# A nanobody meets a TfoX N-terminal domain-containing protein

The starting design is a 120-residue nanobody that sits against its target, a TfoX N-terminal domain-containing protein, using all three CDR loops and part of its framework.

Starting design: EVQLVESGGGVVQPGGSLRLSCAASGFPVSDLWMYWYRQAAGIERELIASIFDDGDIEYVDSVKGRFTISRDNSENTMYLQMNSLRAEDTGLYYCAAWRQLGKRTGEYYWGQGTLVTVSS

Target: MKIPHPEKESMDFFQSLVPEDTRVTVRPMFGNISAFVNGNMFFGLFGNDLFLRLSDEDRKGLLRNKGASVLEPMKGRPMKDYVVVPKAWRDRPETVSSWITKALEWSSKLPPKKTKK

In silico complex, binder last:
């Protein structure tokens, strides 16, 4: 499995969108960068792709947008619950932020997980 | 400000060995999450090995058993020992480091890369 690195512009955009919430921790995952709540990843980068972990209903809603896709680090093995936001949303950070809020609130209700590196 | 400088690249035959060094300055390597990436021509950089501040180590499958990551805190240097080299290992090798600045913030630092060529 190839694990691409994010470009600086993608890193900066990710950082600008991290919620200012004391429950949130940011650290690398899979050689990329991700945000966690109670040990549950909800927002991150895989290469230059921003992804969110969402409820089934919100995931389906986001996928209706042109340019959205499932997160698939290994070809043929998509990650359930995870959606890549459209690249065009780089120009609409408030839209991305509203979806990040949905991801945070949903993931904050999940059972806590042990921290993984 | 963290600075990283790779060295030790060169030309080696298949089956040979090479040791890369990543000299760090501006921050202790013992407090960083450090990584080796490689980039073959025409391909995005890819992670190959990680060493964390607590000493935990991870490798991607393609290098497990052949490459060993380590660090020497007194020299403030990370290493990559590469054995049983293959033509597919040819590429530009980068070290990278993550410095946690706060709970929700941190920075990546990158070296300039050192070239490894595996050819018969």
């Amino acid at each position: 499995m190839k694990i691409p690195h994010p470009e600086k512009e993608s890193m900066d955009f990710f950082q600008s969108l991290v919620p200012e919430d004391t429950r949130v921790t940011v650290r690398p995952m899979f050689g990329n960068i991700s945000a966690f709540v109670n040990g549950n990843m909800f927002f991150g980068l895989f290469g230059n792709d921003l992804f969110l972990r969402l409820s089934d209903e919100d995931r389906k809603g986001l996928l209706r947008n042109k340019g959205a896709s499932v997160l698939e680090p290994m070809k043929g093995r998509p990650m359930k619950d995870y959606v890549v936001v459209p690249k065009a949303w780089r120009d609409r950070p408030e839209t991305v932020s509203s979806w990040i809020t949905k991801a945070l609130e949903w993931s904050s209700k999940l059972p806590p997980k042990k921290t993984k590196k | 400000e963290v600075q990283l400088v790779e060295s030790g690249g060169g030309v080696v035959q298949p089956g040979g060995s090479l040791r890369l060094s990543c000299a760090a300055s501006g921050f202790p390597v013992s407090d960083l999450w450090m990584y080796w990436y490689r980039q073959a021509a025409g391909i995005e950089r890819e992670l190959i090995a990680s060493i964390f501040d607590d000493g935990d180590i991870e490798y991607v499958d393609s290098v497990k058993g052949r490459f060993t990551i380590s660090r020497d805190n007194s020299e403030n240097t990370m290493y990559l020992q590469m054995n049983s080299l293959r033509a597919e290992d040819t590429g530009l090798y980068y070290c990278a480091a993550w410095r946690q600045l706060g709970k929700r913030t941190g920075e990546y630092y990158w070296g300039q890369g050192t070239l490894v060529t595996v050819s018969s």

Numbering is sequential along each chain, not an antibody scheme. The binder's CDR3 lies along target residues V24 to P28, CDR1 and CDR2 reach target K117, and the framework meets target I3, H5 and G31. Every structure and binding verdict here comes from prediction, not measurement. Each mutant is made from, and compared with, the best design so far, called the template.

## R to Y at position 104, Y to A at position 108

In CDR3, R104 rests on target V18 and V24 and hydrogen-bonds to the D21 backbone, while binder Y108 touches target M11 and P28. What happens when both are replaced?

Predicted binding is greatly reduced, and no reliable pose emerges. Either mutation could be responsible.

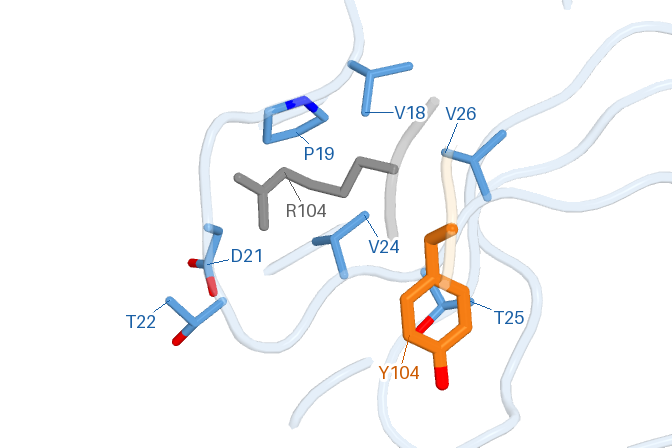
R to Y at position 104, overlaid on the template's pose near target V18, D21 and V24, with the old side chain gray, the new orange and the target blue. Dashes in these pictures mark polar contacts in a single prediction; the text counts only contacts that most of the models share.

## F to D at position 52

In CDR2, F52 lies against target K117. How does an acid fare there?

The mutant ranks higher and becomes the template. D52 holds no steady contact, binder D54 loses its salt bridge to K117, and binder Y35 gains contact with target G31. These changes do not clearly explain the gain.

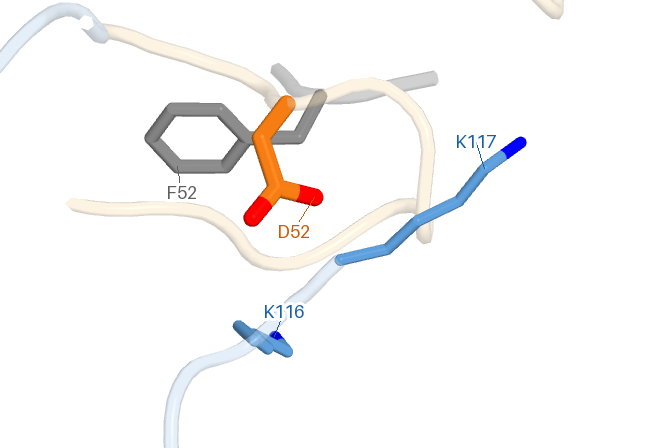
F to D at position 52, near target K116 and K117.

## R to I at position 104, Y to I at position 108

Binder R104 touches target V18, V24 and V26 and bonds to the D21 backbone; binder Y108 touches target M11. Can two isoleucines stand in?

The calculation strongly disfavors them and cannot place the binder confidently. Hydrophobicity alone seems insufficient at one or both positions.

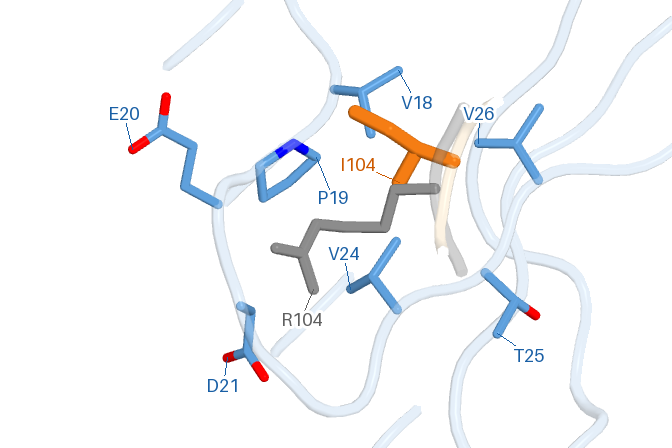
R to I at position 104, near target V18, D21 and V24.

## E to D at position 58, Q to F at position 100

In CDR2, E58 leans on target F30; in CDR3, Q100 hydrogen-bonds to the target's V26 backbone. What do a shorter acid and a ring do?

The predicted effect is strongly negative. D58 only grazes F30, and F100 rests on target R27. Shorter reach and the lost hydrogen bond may both contribute.

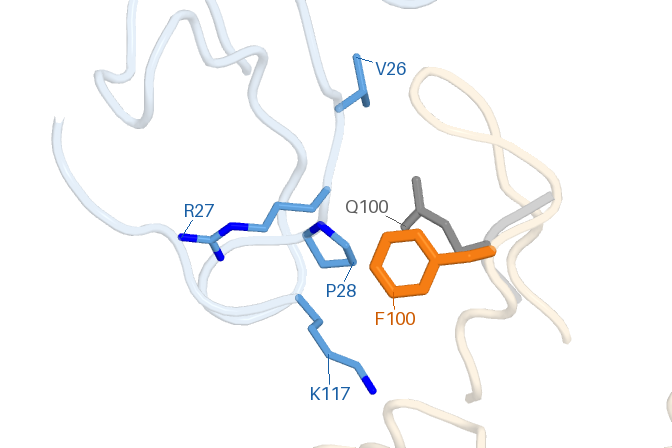
Q to F at position 100, near target V26, R27 and P28.

## E to M at position 58, Y to W at position 108

Binder E58 contacts target F30, and binder Y108 contacts target M11. How do methionine and tryptophan compare?

Predicted binding is improved, and both mutations enter the template. M58 still meets F30, while W108 spans target H5, M11, P28 and G31. An uncharged chain may suit F30 better, and the larger ring covers more surface, but their contributions cannot be separated.

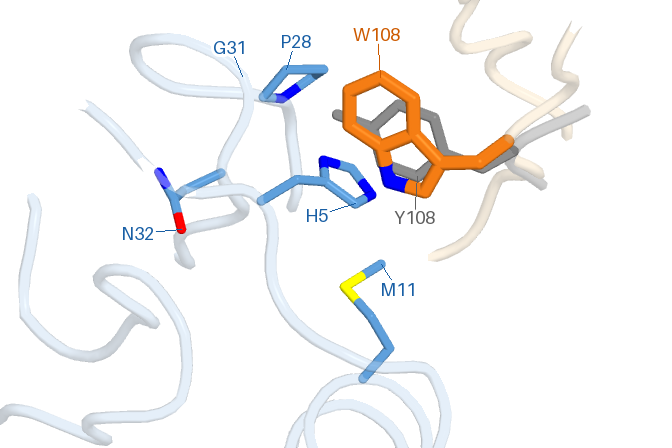
Y to W at position 108, near target H5, M11, P28 and G31.

## K to H at position 103, R to Y at position 104

In CDR3, K103 bonds to the target's T22 backbone, touches T25 and pairs backbones with V26. Binder R104 contacts target Q15, V18, D21, V24 and V26. Do rings suit this stretch?

The mutant ranks far lower, with no trustworthy pose. Tyrosine at 104 is again a suspect, though again it is not changed alone.

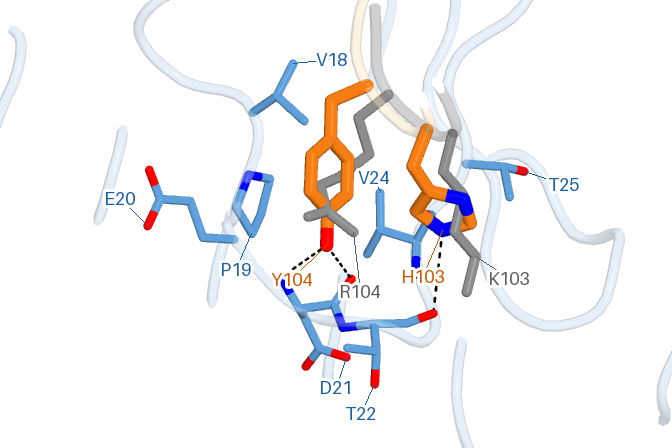
K to H at position 103 and R to Y at position 104, near target V18, D21, T22 and T25.

## K to P at position 103

Binder K103 reaches target T22, T25 and V26. What if it alone becomes proline?

The mutation is predicted to be harmless, and the template stays. P103 retains only the backbone bond to V26, while binder R104 gains one to the target's V24 backbone. The lysine side chain appears dispensable.

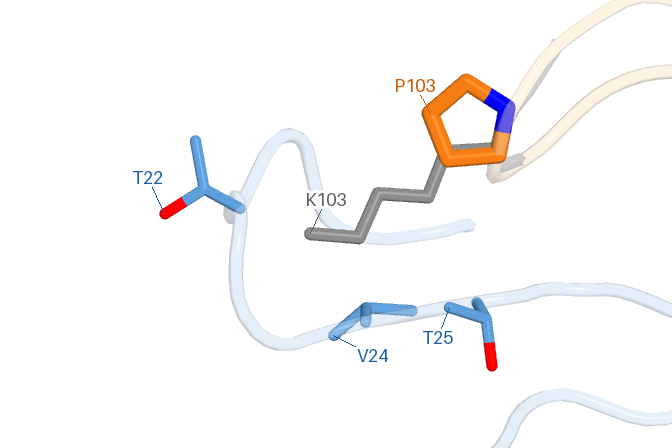
K to P at position 103, near target T22, V24 and T25.

## W to D at position 33, K to S at position 103

In CDR1, W33 covers target P28 and K117; binder K103 meets target T22, T25 and V26. How do small polar replacements fare?

Predicted binding is reduced. S103 keeps the V26 backbone bond, but D33 scarcely reaches P28. Since proline is tolerated at 103, losing the ring at 33 is the likelier cause.

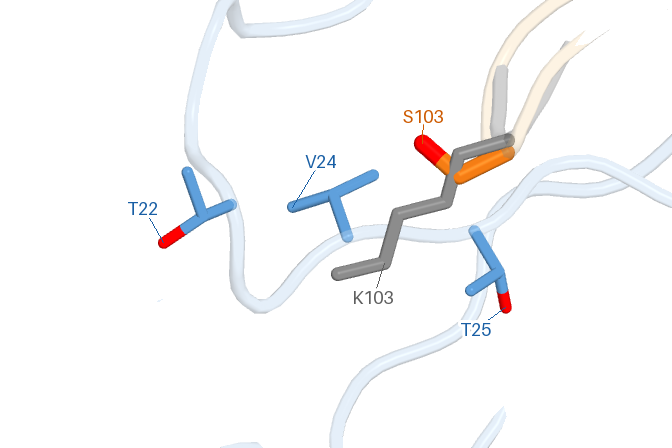
K to S at position 103, near target T22, V24 and T25.

## D to Y at position 54, R to S at position 104

In CDR2, D54 now has no stable partner, while binder R104 contacts target Q15, V18, D21, V24 and V26. What follows from enlarging one and shrinking the other?

The pair is predicted to be very harmful, leaving the pose uncertain. Serine is probably too short to cover the valines, although Y54 may share the blame.

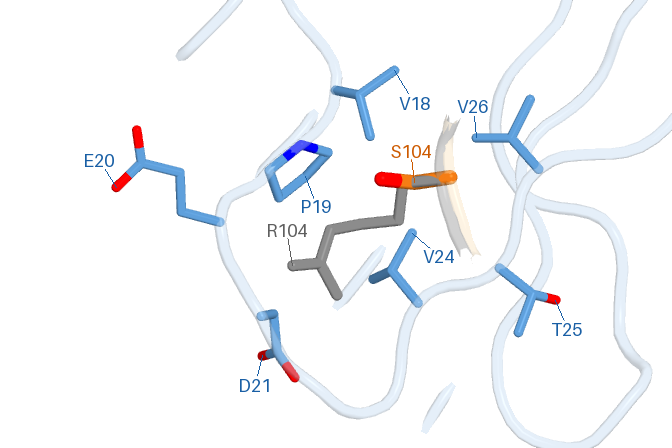
R to S at position 104, near target V18, V24 and V26.

## R to W at position 104, T to Y at position 105

Binder R104 covers those same valines and bonds to target Q15 and D21; its CDR3 neighbor T105 just brushes Q15. Is there room for two large rings?

Predicted binding is essentially unchanged, so neither is kept. W104 lies on target V18, E20, D21 and V24, with hydrogen bonds to Q15 and the D21 and V24 backbones. Y105 settles against Q15. Tryptophan may reproduce arginine's mix of broad packing and hydrogen bonding, or Y105 may offset a loss.

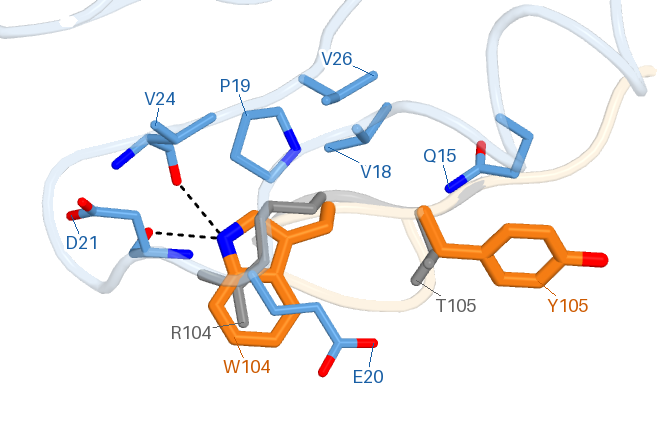
R to W at position 104 and T to Y at position 105, near target Q15, V18, D21 and V24.

## W to F at position 33, D to P at position 53

Binder W33 touches target P28 and K117, whereas D53 in CDR2 has no lasting contact. What do a smaller ring and a proline change?

The mutant ranks about level, and the template stands. F33 keeps the P28 contact, and P53 finds no steady partner. A ring against P28 seems to be enough.

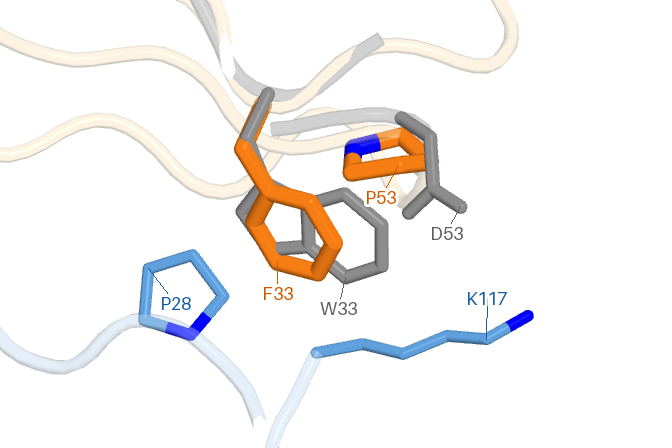
W to F at position 33 and D to P at position 53, near target P28 and K117.

## D to I at position 54, Q to W at position 100

Binder D54 lacks a steady contact, and binder Q100 bonds to the target's V26 backbone. How do hydrophobic replacements rank?

They are disfavored by the calculation. I54 remains unengaged, W100 meets target Q15, and the pose shifts: binder W33 gains target V26 and I33, while binder Y37 loses its bonds to target H5 and G31. As with phenylalanine, a ring at 100 may substitute poorly for glutamine's amide.

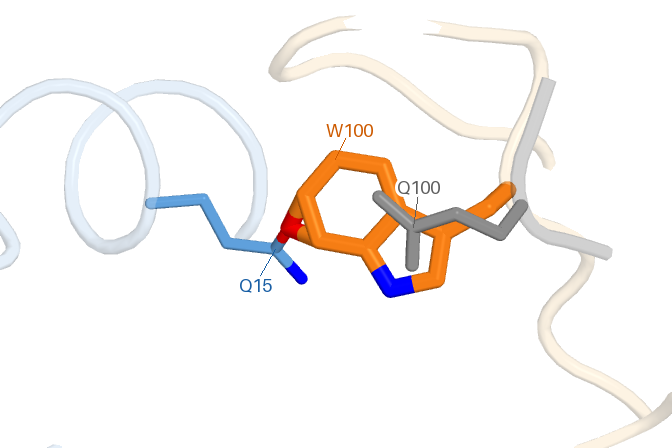
Q to W at position 100, near target Q15, with the template overlaid on the mutant's pose.

## W to L at position 98

In CDR3, W98 presses on target P28 and I33. Can leucine do the same job?

Predicted binding is sharply reduced. L98 still touches both, but despite some new contacts elsewhere, binder L47 and M58 leave target F30, and binder Y37 loses its bond to target H5. Tryptophan's bulk probably keeps the surrounding interface seated.

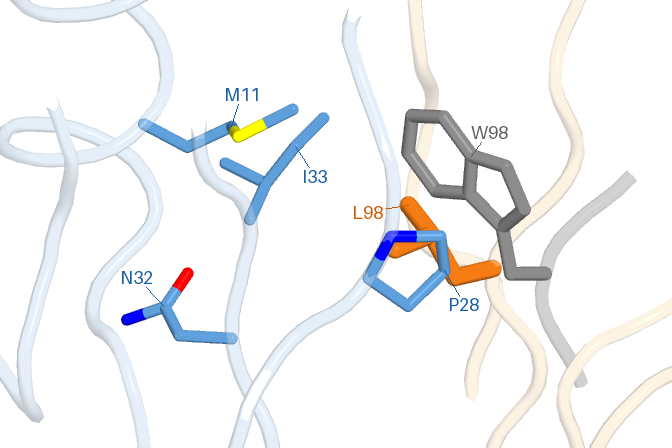
W to L at position 98, near target M11, P28 and I33.

## W to F at position 108

Binder W108 spans target H5, M11, P28 and G31. Does ring size matter here?

The predicted effect is neutral, and the template is retained. F108 touches only H5 and M11, suggesting that the other two contacts add little.

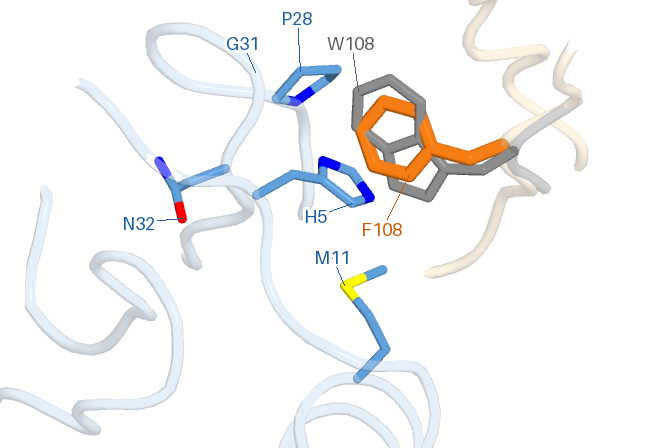
W to F at position 108, near target H5, M11, P28 and G31.

## G to S at position 102, W to L at position 108

In CDR3, G102 has no regular partner, while W108 meets target H5, M11, P28 and G31. What happens with serine and leucine?

Together they are predicted to be helpful, and both join the template. S102 makes no steady contact, and L108 meets target P6. Framework R45 gains packing and backbone hydrogen bonds with H5, while binder Y35 leaves G31 and binder Y37 loses its bonds to H5 and G31. Leucine may let the framework settle differently, or serine may reshape the loop.

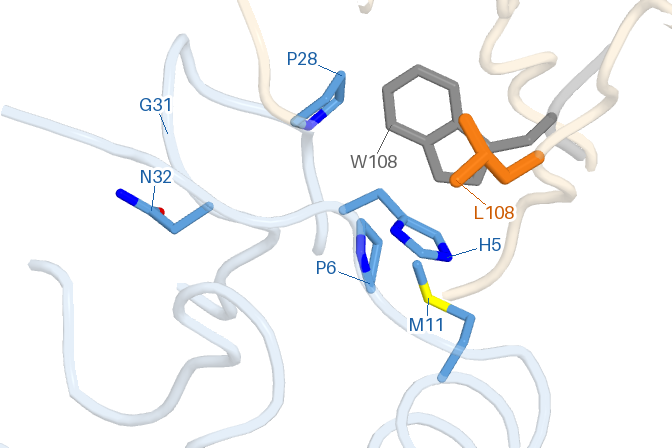
W to L at position 108, near target H5, P6 and M11.

## S to T at position 50

In CDR2, S50 sits against target F30. What does an extra methyl group do?

The mutant ranks lower. T50 has no stable contact, and binder L47 and V60 also lose F30. The branched side chain may crowd that ring out of place.

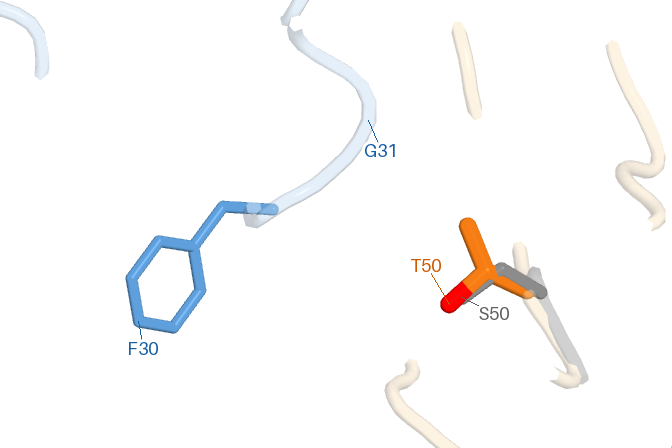
S to T at position 50, near target F30 and G31.

## The resulting design

The best design carries F to D at position 52, E to M at position 58, G to S at position 102 and Y to L at position 108. It ranks far higher than the start, with a confidently predicted interface.

Final design: EVQLVESGGGVVQPGGSLRLSCAASGFPVSDLWMYWYRQAAGIERELIASIDDDGDIMYVDSVKGRFTISRDNSENTMYLQMNSLRAEDTGLYYCAAWRQLSKRTGELYWGQGTLVTVSS

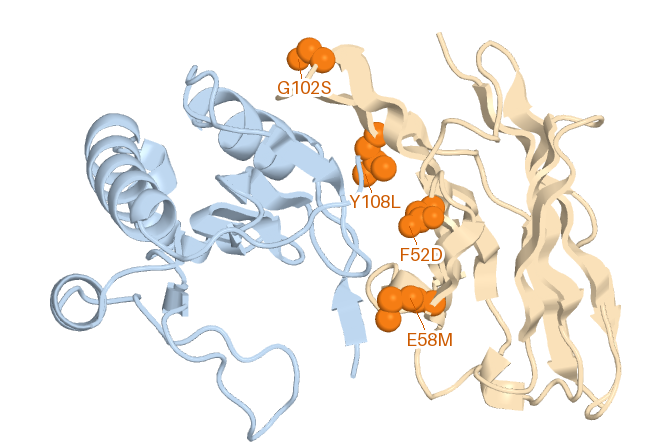
The final complex, with the target pale blue, the binder pale orange and side chains that differ from the start as orange spheres.

## What this target wants

The predictions favor a CDR3 with tryptophan at 98 against target P28 and I33, and glutamine at 100 bonding to the V26 backbone. At 104 they favor a large side chain that covers target V18 and V24 and bonds to D21: arginine, or tryptophan alongside binder Y105. Position 103 seems to work mainly through its backbone, and 108 needs no ring, at least with serine at 102.

Elsewhere, they favor an aromatic residue at 33 over target P28, framework contacts with target I3 and H5, and binder L47, S50, M58 and V60 around target F30.

The clearest things to avoid are leucine at 98 and threonine at 50. Rings at 100, aspartate at 33, and tyrosine, isoleucine or serine at 104 also look unfavorable, though each appears only beside a second mutation.